# Substitutions in a minibinder against the acyl-coenzyme A thioesterase THEM4

The target was the acyl-coenzyme A thioesterase THEM4 from Mycobacteriaceae.

Target sequence: MGCGADNAHGLHLEVYRSGESVFADVTFDERHIGAPGLAHGGAVAAACDDVLGFTLWIAATPAVTRSLTVEYLRPVPLHQPHRITARITAHEGRALHVSATGTGEGGIVRFTAKAVFVVVGTEHFAAHGDVSGFADLVEELSRRRGLHGGPA

Starting minibinder: GLSPEQRRLASRAIDLLERVEESEERRPSGEDVPIASVSQDEFRKMRYFMLLALLALAALEAAAAQ

None of these binders was made or assayed, and every structure and effect on binding described here is a prediction.

## Round 1: Val33Ala/Ser39Gly/Tyr48His/Phe49Met

In the binder's strand, Val33 paired its backbone with target Arg17, and Ser39 grazed target Leu11 and His12. In the second helix, Tyr48 lay against target Phe125 and hydrogen-bonded to the Asp130 backbone, while Phe49 brushed target Leu137.

The variant ranked worse than the starting design, which remained the parent. Met49 reached Leu137 and His48 kept the hydrogen bond, but the Phe125 contact and the Arg17 pairing disappeared. Fraying at the strand's end may have contributed, since alanine and glycine both suit strands poorly.

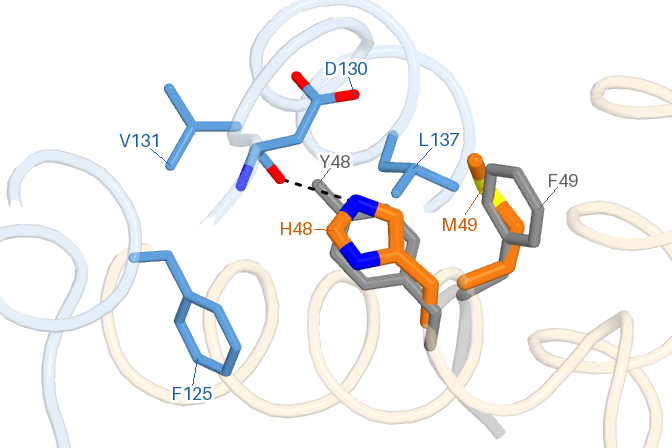
Tyr48His and Phe49Met near target Phe125, Asp130 and Leu137, with old side chains gray, new ones orange and target residues blue. Dashes in these pictures mark polar contacts in a single prediction; the text follows the consensus of the predictions, so the two can differ.

## Round 2: Leu51Ile

Leu51, in the second helix, rested on target Pro62 and Phe125. Its replacement left predicted binding about the same and was not kept. Isoleucine touched the same residues, suggesting that this nonpolar patch accepts either branching pattern.

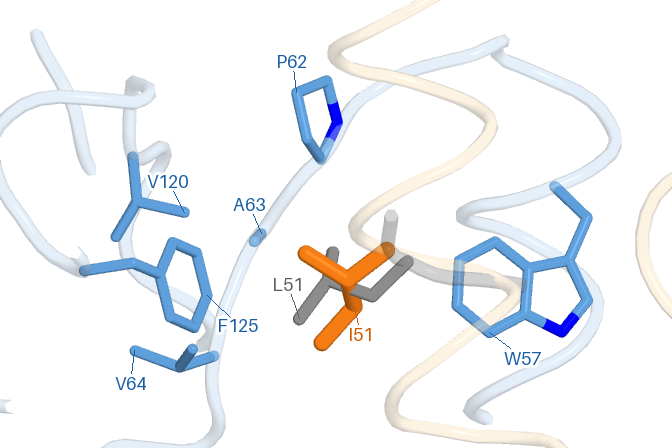
Leu51Ile beside target Pro62 and Phe125.

## Round 3: Leu16Ile/Glu18Leu/Met50Arg

In the first helix, Leu16 touched target Phe54 and Glu18 formed a salt bridge with target Arg144. Met50, in the second helix, lay on target Trp57.

Together the substitutions were predicted to strengthen binding, and this became the parent. Ile16 contacted Trp57 as well as Phe54, Leu18 traded the salt bridge for packing against Arg144 and Arg145, and Arg50 stayed on Trp57. Binder Glu61 also gained a salt bridge to target Arg145. Arginine's aliphatic stem makes a reasonable partner for leucine, and its charged end can stack on tryptophan, but the gain could not be assigned to any one change.

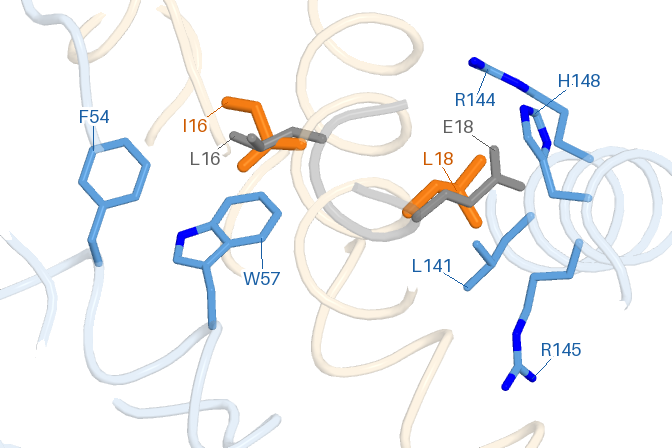
Glu18Leu and Leu16Ile with target Phe54, Trp57, Arg144 and Arg145.

## Round 4: Ala56Val

Ala56, in the second helix, sat against target Val138. The valine variant ranked level with the parent and was set aside. It added contacts with target Phe134 and Leu137, but binder Leu60 lost target Val138 and Ser142, so the extra bulk may simply have redistributed the packing.

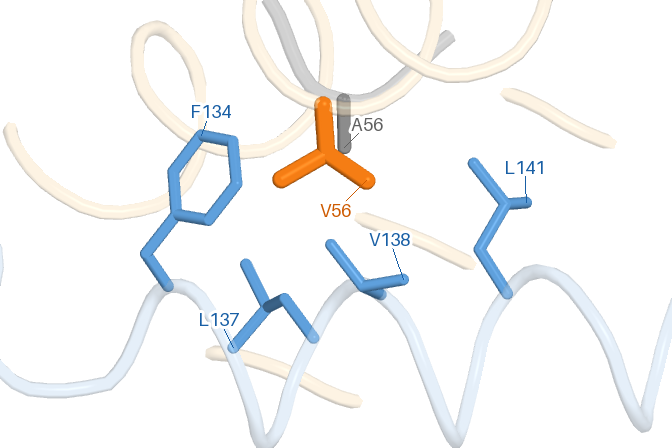
Ala56Val among target Phe134, Leu137 and Val138.

## Round 5: Ala13Gln

Ala13, in the first helix, made only glancing contact with target Trp57. Glutamine was predicted to weaken binding sharply, and the parent stood. The new side chain did pack against Trp57, so lost contact was not the explanation. More likely, a long side chain crowded a spot suited to a methyl group, perhaps also burying an unpaired amide.

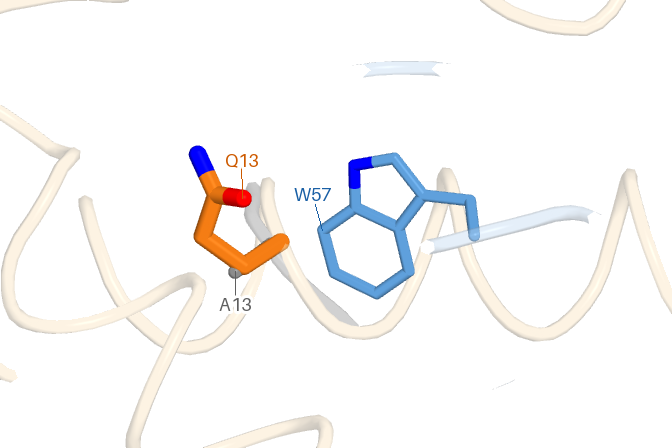
Ala13Gln next to target Trp57.

## Round 6: Phe43Tyr

Phe43, early in the second helix, lay against target Asp50 and Phe54. With tyrosine the design ranked better and became the parent. The ring kept both contacts and reached target Trp57, while binder Arg50 gained a hydrogen bond to the backbone of target Gly53. The hydroxyl showed no hydrogen bond of its own to the target, so the benefit may have come from a subtle reseating of this part of the helix.

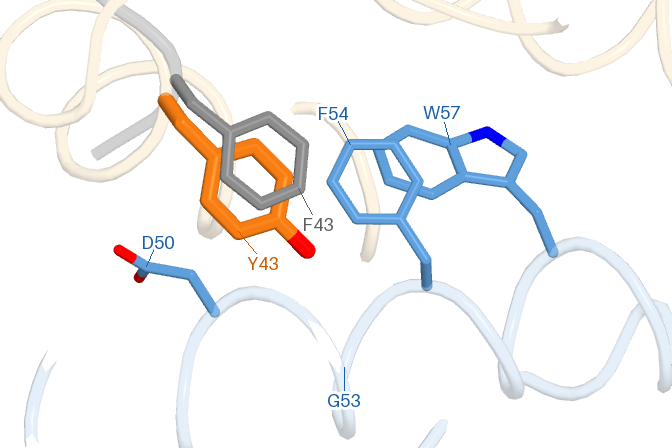
Phe43Tyr with target Asp50, Gly53, Phe54 and Trp57.

## Round 7: Ile35Pro/Ser39Asp/Tyr43His/Glu61Gln

In the strand, Ile35 paired its backbone with target Val15 and Ser39 skimmed target Leu11 and His12. In the second helix, Tyr43 touched target Asp50, Phe54 and Trp57, and Glu61 bridged to target Arg145.

This combination ranked far worse and was discarded. No reliable placement on the target emerged, leaving no contacts to interpret. Proline was the natural suspect, because it lacks the amide hydrogen used in strand pairing, although the other substitutions could have contributed.

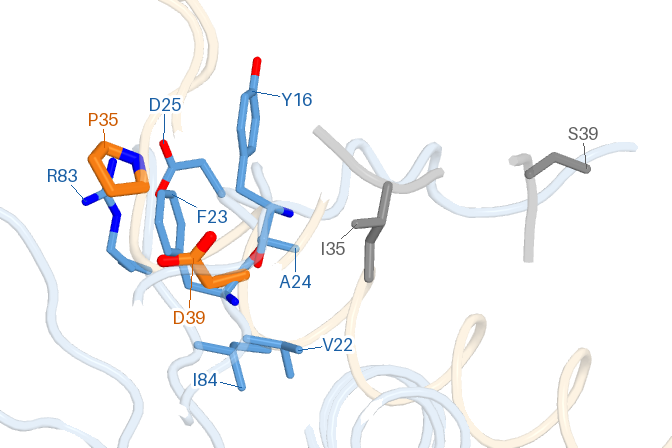
Ile35Pro and Ser39Asp, with the variant superimposed on the parent's pose, shown with target Tyr16, Phe23 and Arg83.

## Round 8: Leu2Trp/Arg27Asp/Ala36Ser/Ser37Glu

Leu2, at the binder's N-terminus, grazed target Gly133, and Arg27, ending the first helix, lay near the like charge of target Arg17. In the strand, Ala36 paired with target Val15 and touched Val15 and Phe54, while Ser37 hydrogen-bonded to target His12.

The set was predicted to diminish binding and was dropped. Trp2 gained contacts with target Asp130, Gly133 and Leu137, and Asp27 removed the repulsion. However, Ser36 lost its packing on Val15, and Glu37 put a negative charge beside target Glu14. These costs along the strand plausibly outweighed the gains.

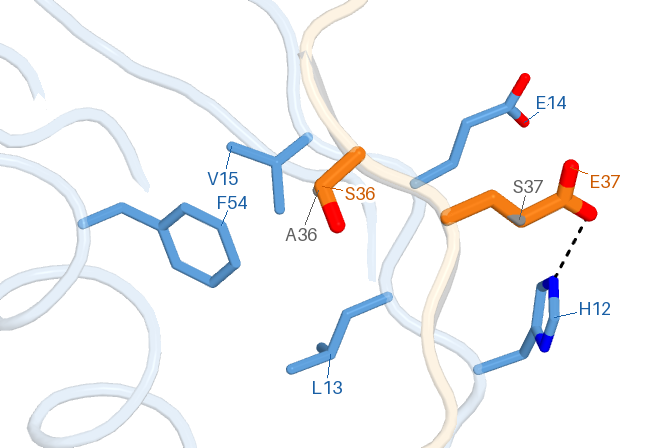
Ala36Ser and Ser37Glu alongside target His12, Glu14, Val15 and Phe54.

## Round 9: Asp32Glu/Leu55Met/Leu57Ala/Ala58Gln

Asp32, in the loop before the strand, touched target Tyr16 and Phe23 and hydrogen-bonded to Ser18. In the second helix, Leu55 nestled among target Pro62, Gly121, Thr122, Phe125 and Phe134, Leu57 met target Leu141 and Arg145, and Ala58 had no consistent partner.

A boost in binding was predicted, making this the parent. Gln58 reached Pro62, Met55 filled much the same pocket, and Ala57 largely withdrew from the target. Glu32 kept only Phe23, but the backbone of binder Gly30 took over hydrogen bonding to Ser18. The added Pro62 contact or the rearranged loop might have helped, though neither was tested alone.

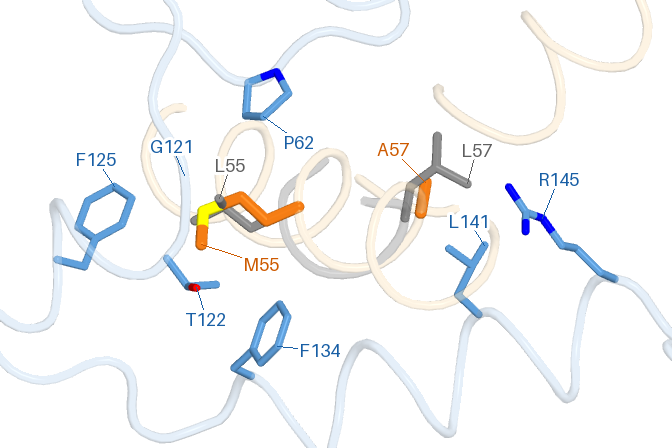
Leu55Met and Leu57Ala with target Pro62, Phe125, Phe134, Leu141 and Arg145.

## Round 10: Leu60Met

Leu60, late in the second helix, contacted target Val138, Leu141 and Ser142. Methionine made no appreciable difference to predicted binding, so leucine stayed. The partners were unchanged, as might be expected for a nonpolar side chain of similar size.

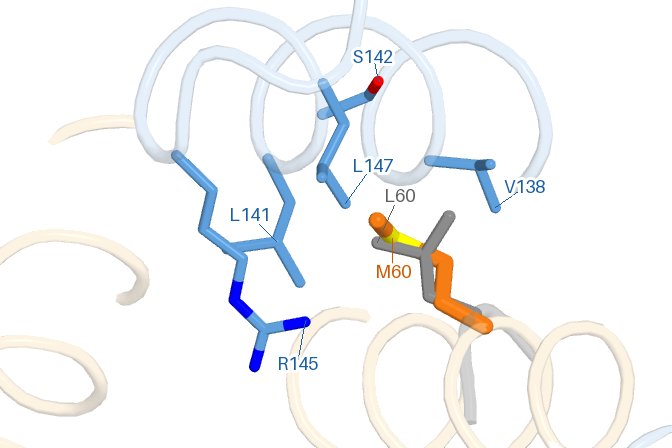
Leu60Met against target Val138, Leu141 and Ser142.

## Round 11: Ile14Leu/Glu32Val/Met55Leu

Ile14, in the first helix, lay along target Glu140, Leu141 and Arg144. Glu32 in the loop touched target Phe23, and Met55 occupied the pocket by target Pro62 and Phe125.

The ranking hardly moved, and the parent was retained. Leu14 kept the same partners, Val32 added target Tyr16, and Leu55 regained target Gly121. Unless opposing effects cancelled, neither Glu32 nor Met55 was essential to the parent's advantage.

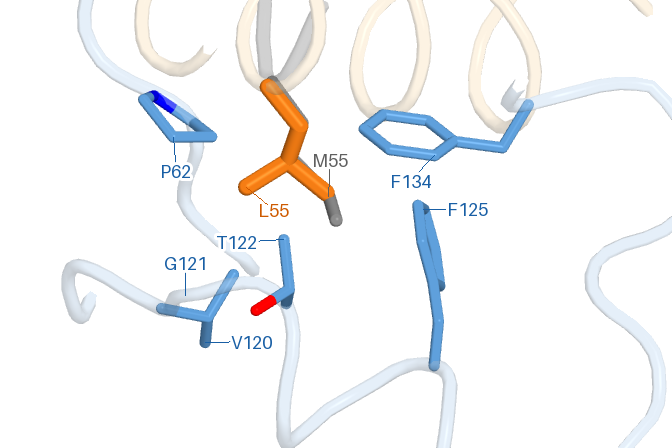
Met55Leu among target Pro62, Gly121, Thr122, Phe125 and Phe134.

## Round 12: Tyr43Glu/Arg50Gln/Leu54Phe

All of these lay in the second helix. Tyr43 touched target Asp50 and Phe54, Arg50 engaged target Trp57 and the Gly53 backbone, and Leu54 covered target Leu56, Trp57 and Ala60 through Pro62.

Predicted binding weakened, so the variant was not carried forward. The phenylalanine kept the leucine's partners, but Glu43 placed a carboxylate near target Asp50 and Gln50 lost the Gly53 hydrogen bond. Either the repulsion or the missing bond could account for the decline.

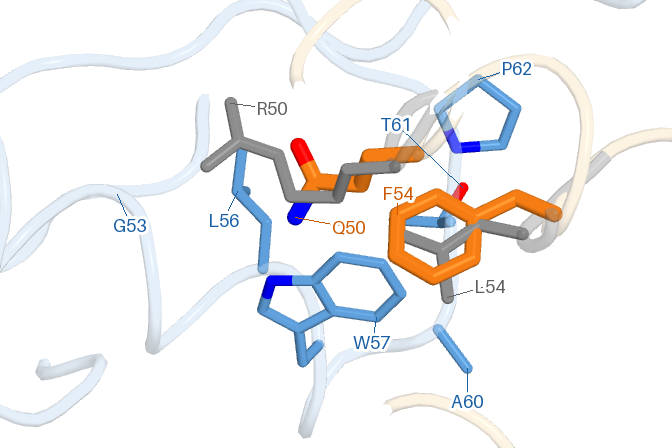
Leu54Phe and Arg50Gln near target Gly53, Leu56, Trp57 and Pro62.

## Round 13: Ala13Ile/Leu17Asp/Asp41Thr

In the first helix, Ala13 now rested on target Trp57, and Leu17 touched both Trp57 and target Leu141. Asp41, in the second helix, contacted target His9.

The result ranked worse and was rejected. Ile13 reached Leu141, whereas Asp17 lost it and lay against Trp57 and target Arg145, and Thr41 found no stable partner. A carboxylate in this largely nonpolar site was probably costly, and enlarging position 13 may again have caused crowding.

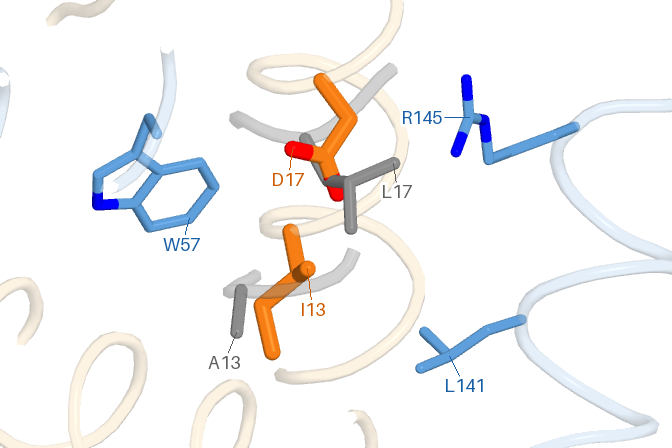
Leu17Asp and Ala13Ile beside target Trp57, Leu141 and Arg145.

## Round 14: Leu18Phe/Ser23Asp/Tyr43Arg/Leu52Phe

In the first helix, Leu18 touched target Leu141 and Arg144, and Ser23 hydrogen-bonded to target Arg17. In the second, Tyr43 lay on target Asp50 and Phe54, and Leu52 brushed target Phe134 and Leu137.

These changes were predicted to diminish binding greatly and were not adopted. Asp23 and Arg43 formed salt bridges with Arg17 and Asp50, respectively, and both phenylalanines extended their packing, so the contacts explained the size of the drop poorly. One clue was that positions 43 and 16 both lost target Phe54, suggesting that the new charge pairs could not replace covering that ring.

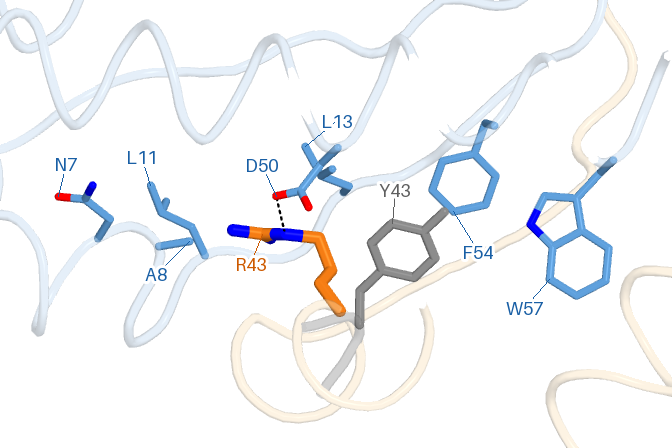
Tyr43Arg near target Leu13, Asp50 and Phe54.

## Round 15: Leu18Lys/Glu32Pro/Ala56Met

Leu18 in the first helix contacted target Leu141 and Arg144, Glu32 in the loop met target Phe23, and Ala56 in the second helix sat against target Leu137 and Val138.

The design ranked far below the parent, which was kept. Pro32 held Phe23 and added Tyr16, but Lys18 lost steady contact, perhaps repelled by the target's arginines. Met56 shifted from Leu137 to Leu141, and binder Ala10 also lost Leu137. Although valine had been tolerated at position 56, the longer methionine may have wedged the helices apart.

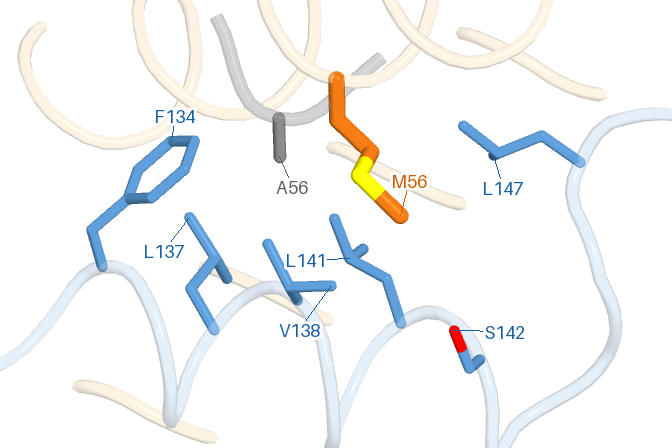
Ala56Met among target Leu137, Val138 and Leu141.

## Round 16: Val38Asn/Gln40His/Arg50Met

Val38, in the strand, paired with target Leu13. Gln40, opening the second helix, hydrogen-bonded to target Asp50 and the Leu11 backbone, and Arg50 engaged target Gly53 and Trp57.

Weaker binding was predicted, and the parent again stood. Backbone pairing survived, and His40 kept Asp50 while adding a hydrogen bond to target Asp6. However, Met50 lacked the Gly53 bond, and binder Arg47 lost its salt bridge to Asp50. These losses, or asparagine's low strand propensity, may have been responsible.

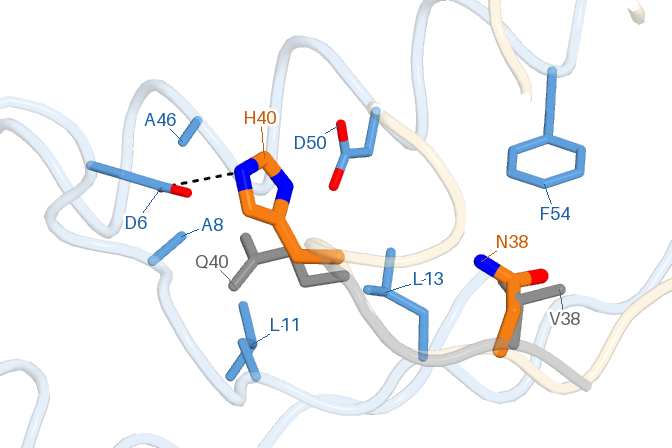
Gln40His and Val38Asn with target Asp6, Leu11, Leu13 and Asp50.

## Round 17: Arg50His

Arg50, in the second helix, lay on target Trp57 and hydrogen-bonded to the Gly53 backbone. Histidine ranked worse and was not kept. It still touched Trp57 and even hydrogen-bonded to it, but, like glutamine and methionine, made no bond to Gly53. This isolated substitution suggested that arginine's value lay in reaching that backbone while covering the indole.

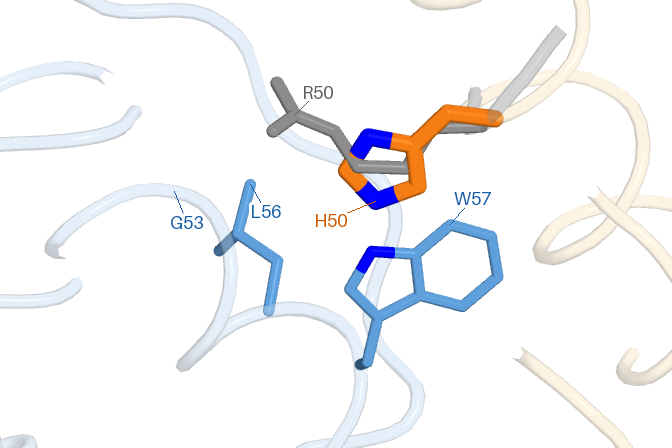
Arg50His beside target Gly53 and Trp57.

## The final design

The best design was the parent from round 9, carrying Leu16Ile/Glu18Leu/Asp32Glu/Phe43Tyr/Met50Arg/Leu55Met/Leu57Ala/Ala58Gln. It ranked far better than the starting design, and its interface was predicted with confidence.

Final minibinder: GLSPEQRRLASRAIDILLRVEESEERRPSGEEVPIASVSQDEYRKMRYFRLLALMAAQALEAAAAQ

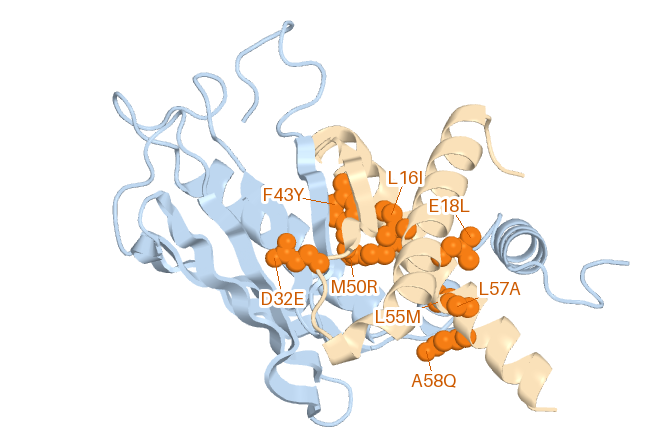
The whole final complex, with the target pale blue, the binder pale orange and side chains that differ from the start as orange spheres.

## What this target wants from a binder

The predictions favored a binder strand, residues 33 to 38, paired with target Leu13, Val15 and Arg17, and helices covering target Phe54 and Trp57. The preferred arrangement around those rings had small Ala13, aliphatic Ile16 and Leu17, aromatic Tyr43 and long Arg50. Single substitutions supported the choices at 13, 43 and 50 most directly.

Nonpolar side chains at binder positions 51, 54 and 55 covered the patch around target Pro62, while 14, 18, 56 and 60 met the target helix running from Leu137 to Arg144. Conservative exchanges were tolerated at 14, 51, 55, 56 and 60. Around these patches, binder Asp15, Glu21 and Glu24 paired with target arginines, and Arg47 with target Asp49 and Asp50.

The predictions argued most clearly against glutamine at 13 and histidine at 50. Grouped substitutions also cautioned against proline within the strand, charge at 17 or 43, lysine at 18, glutamate at 37 and a long side chain at 56. Additional contacts alone were an unreliable guide to a better ranking.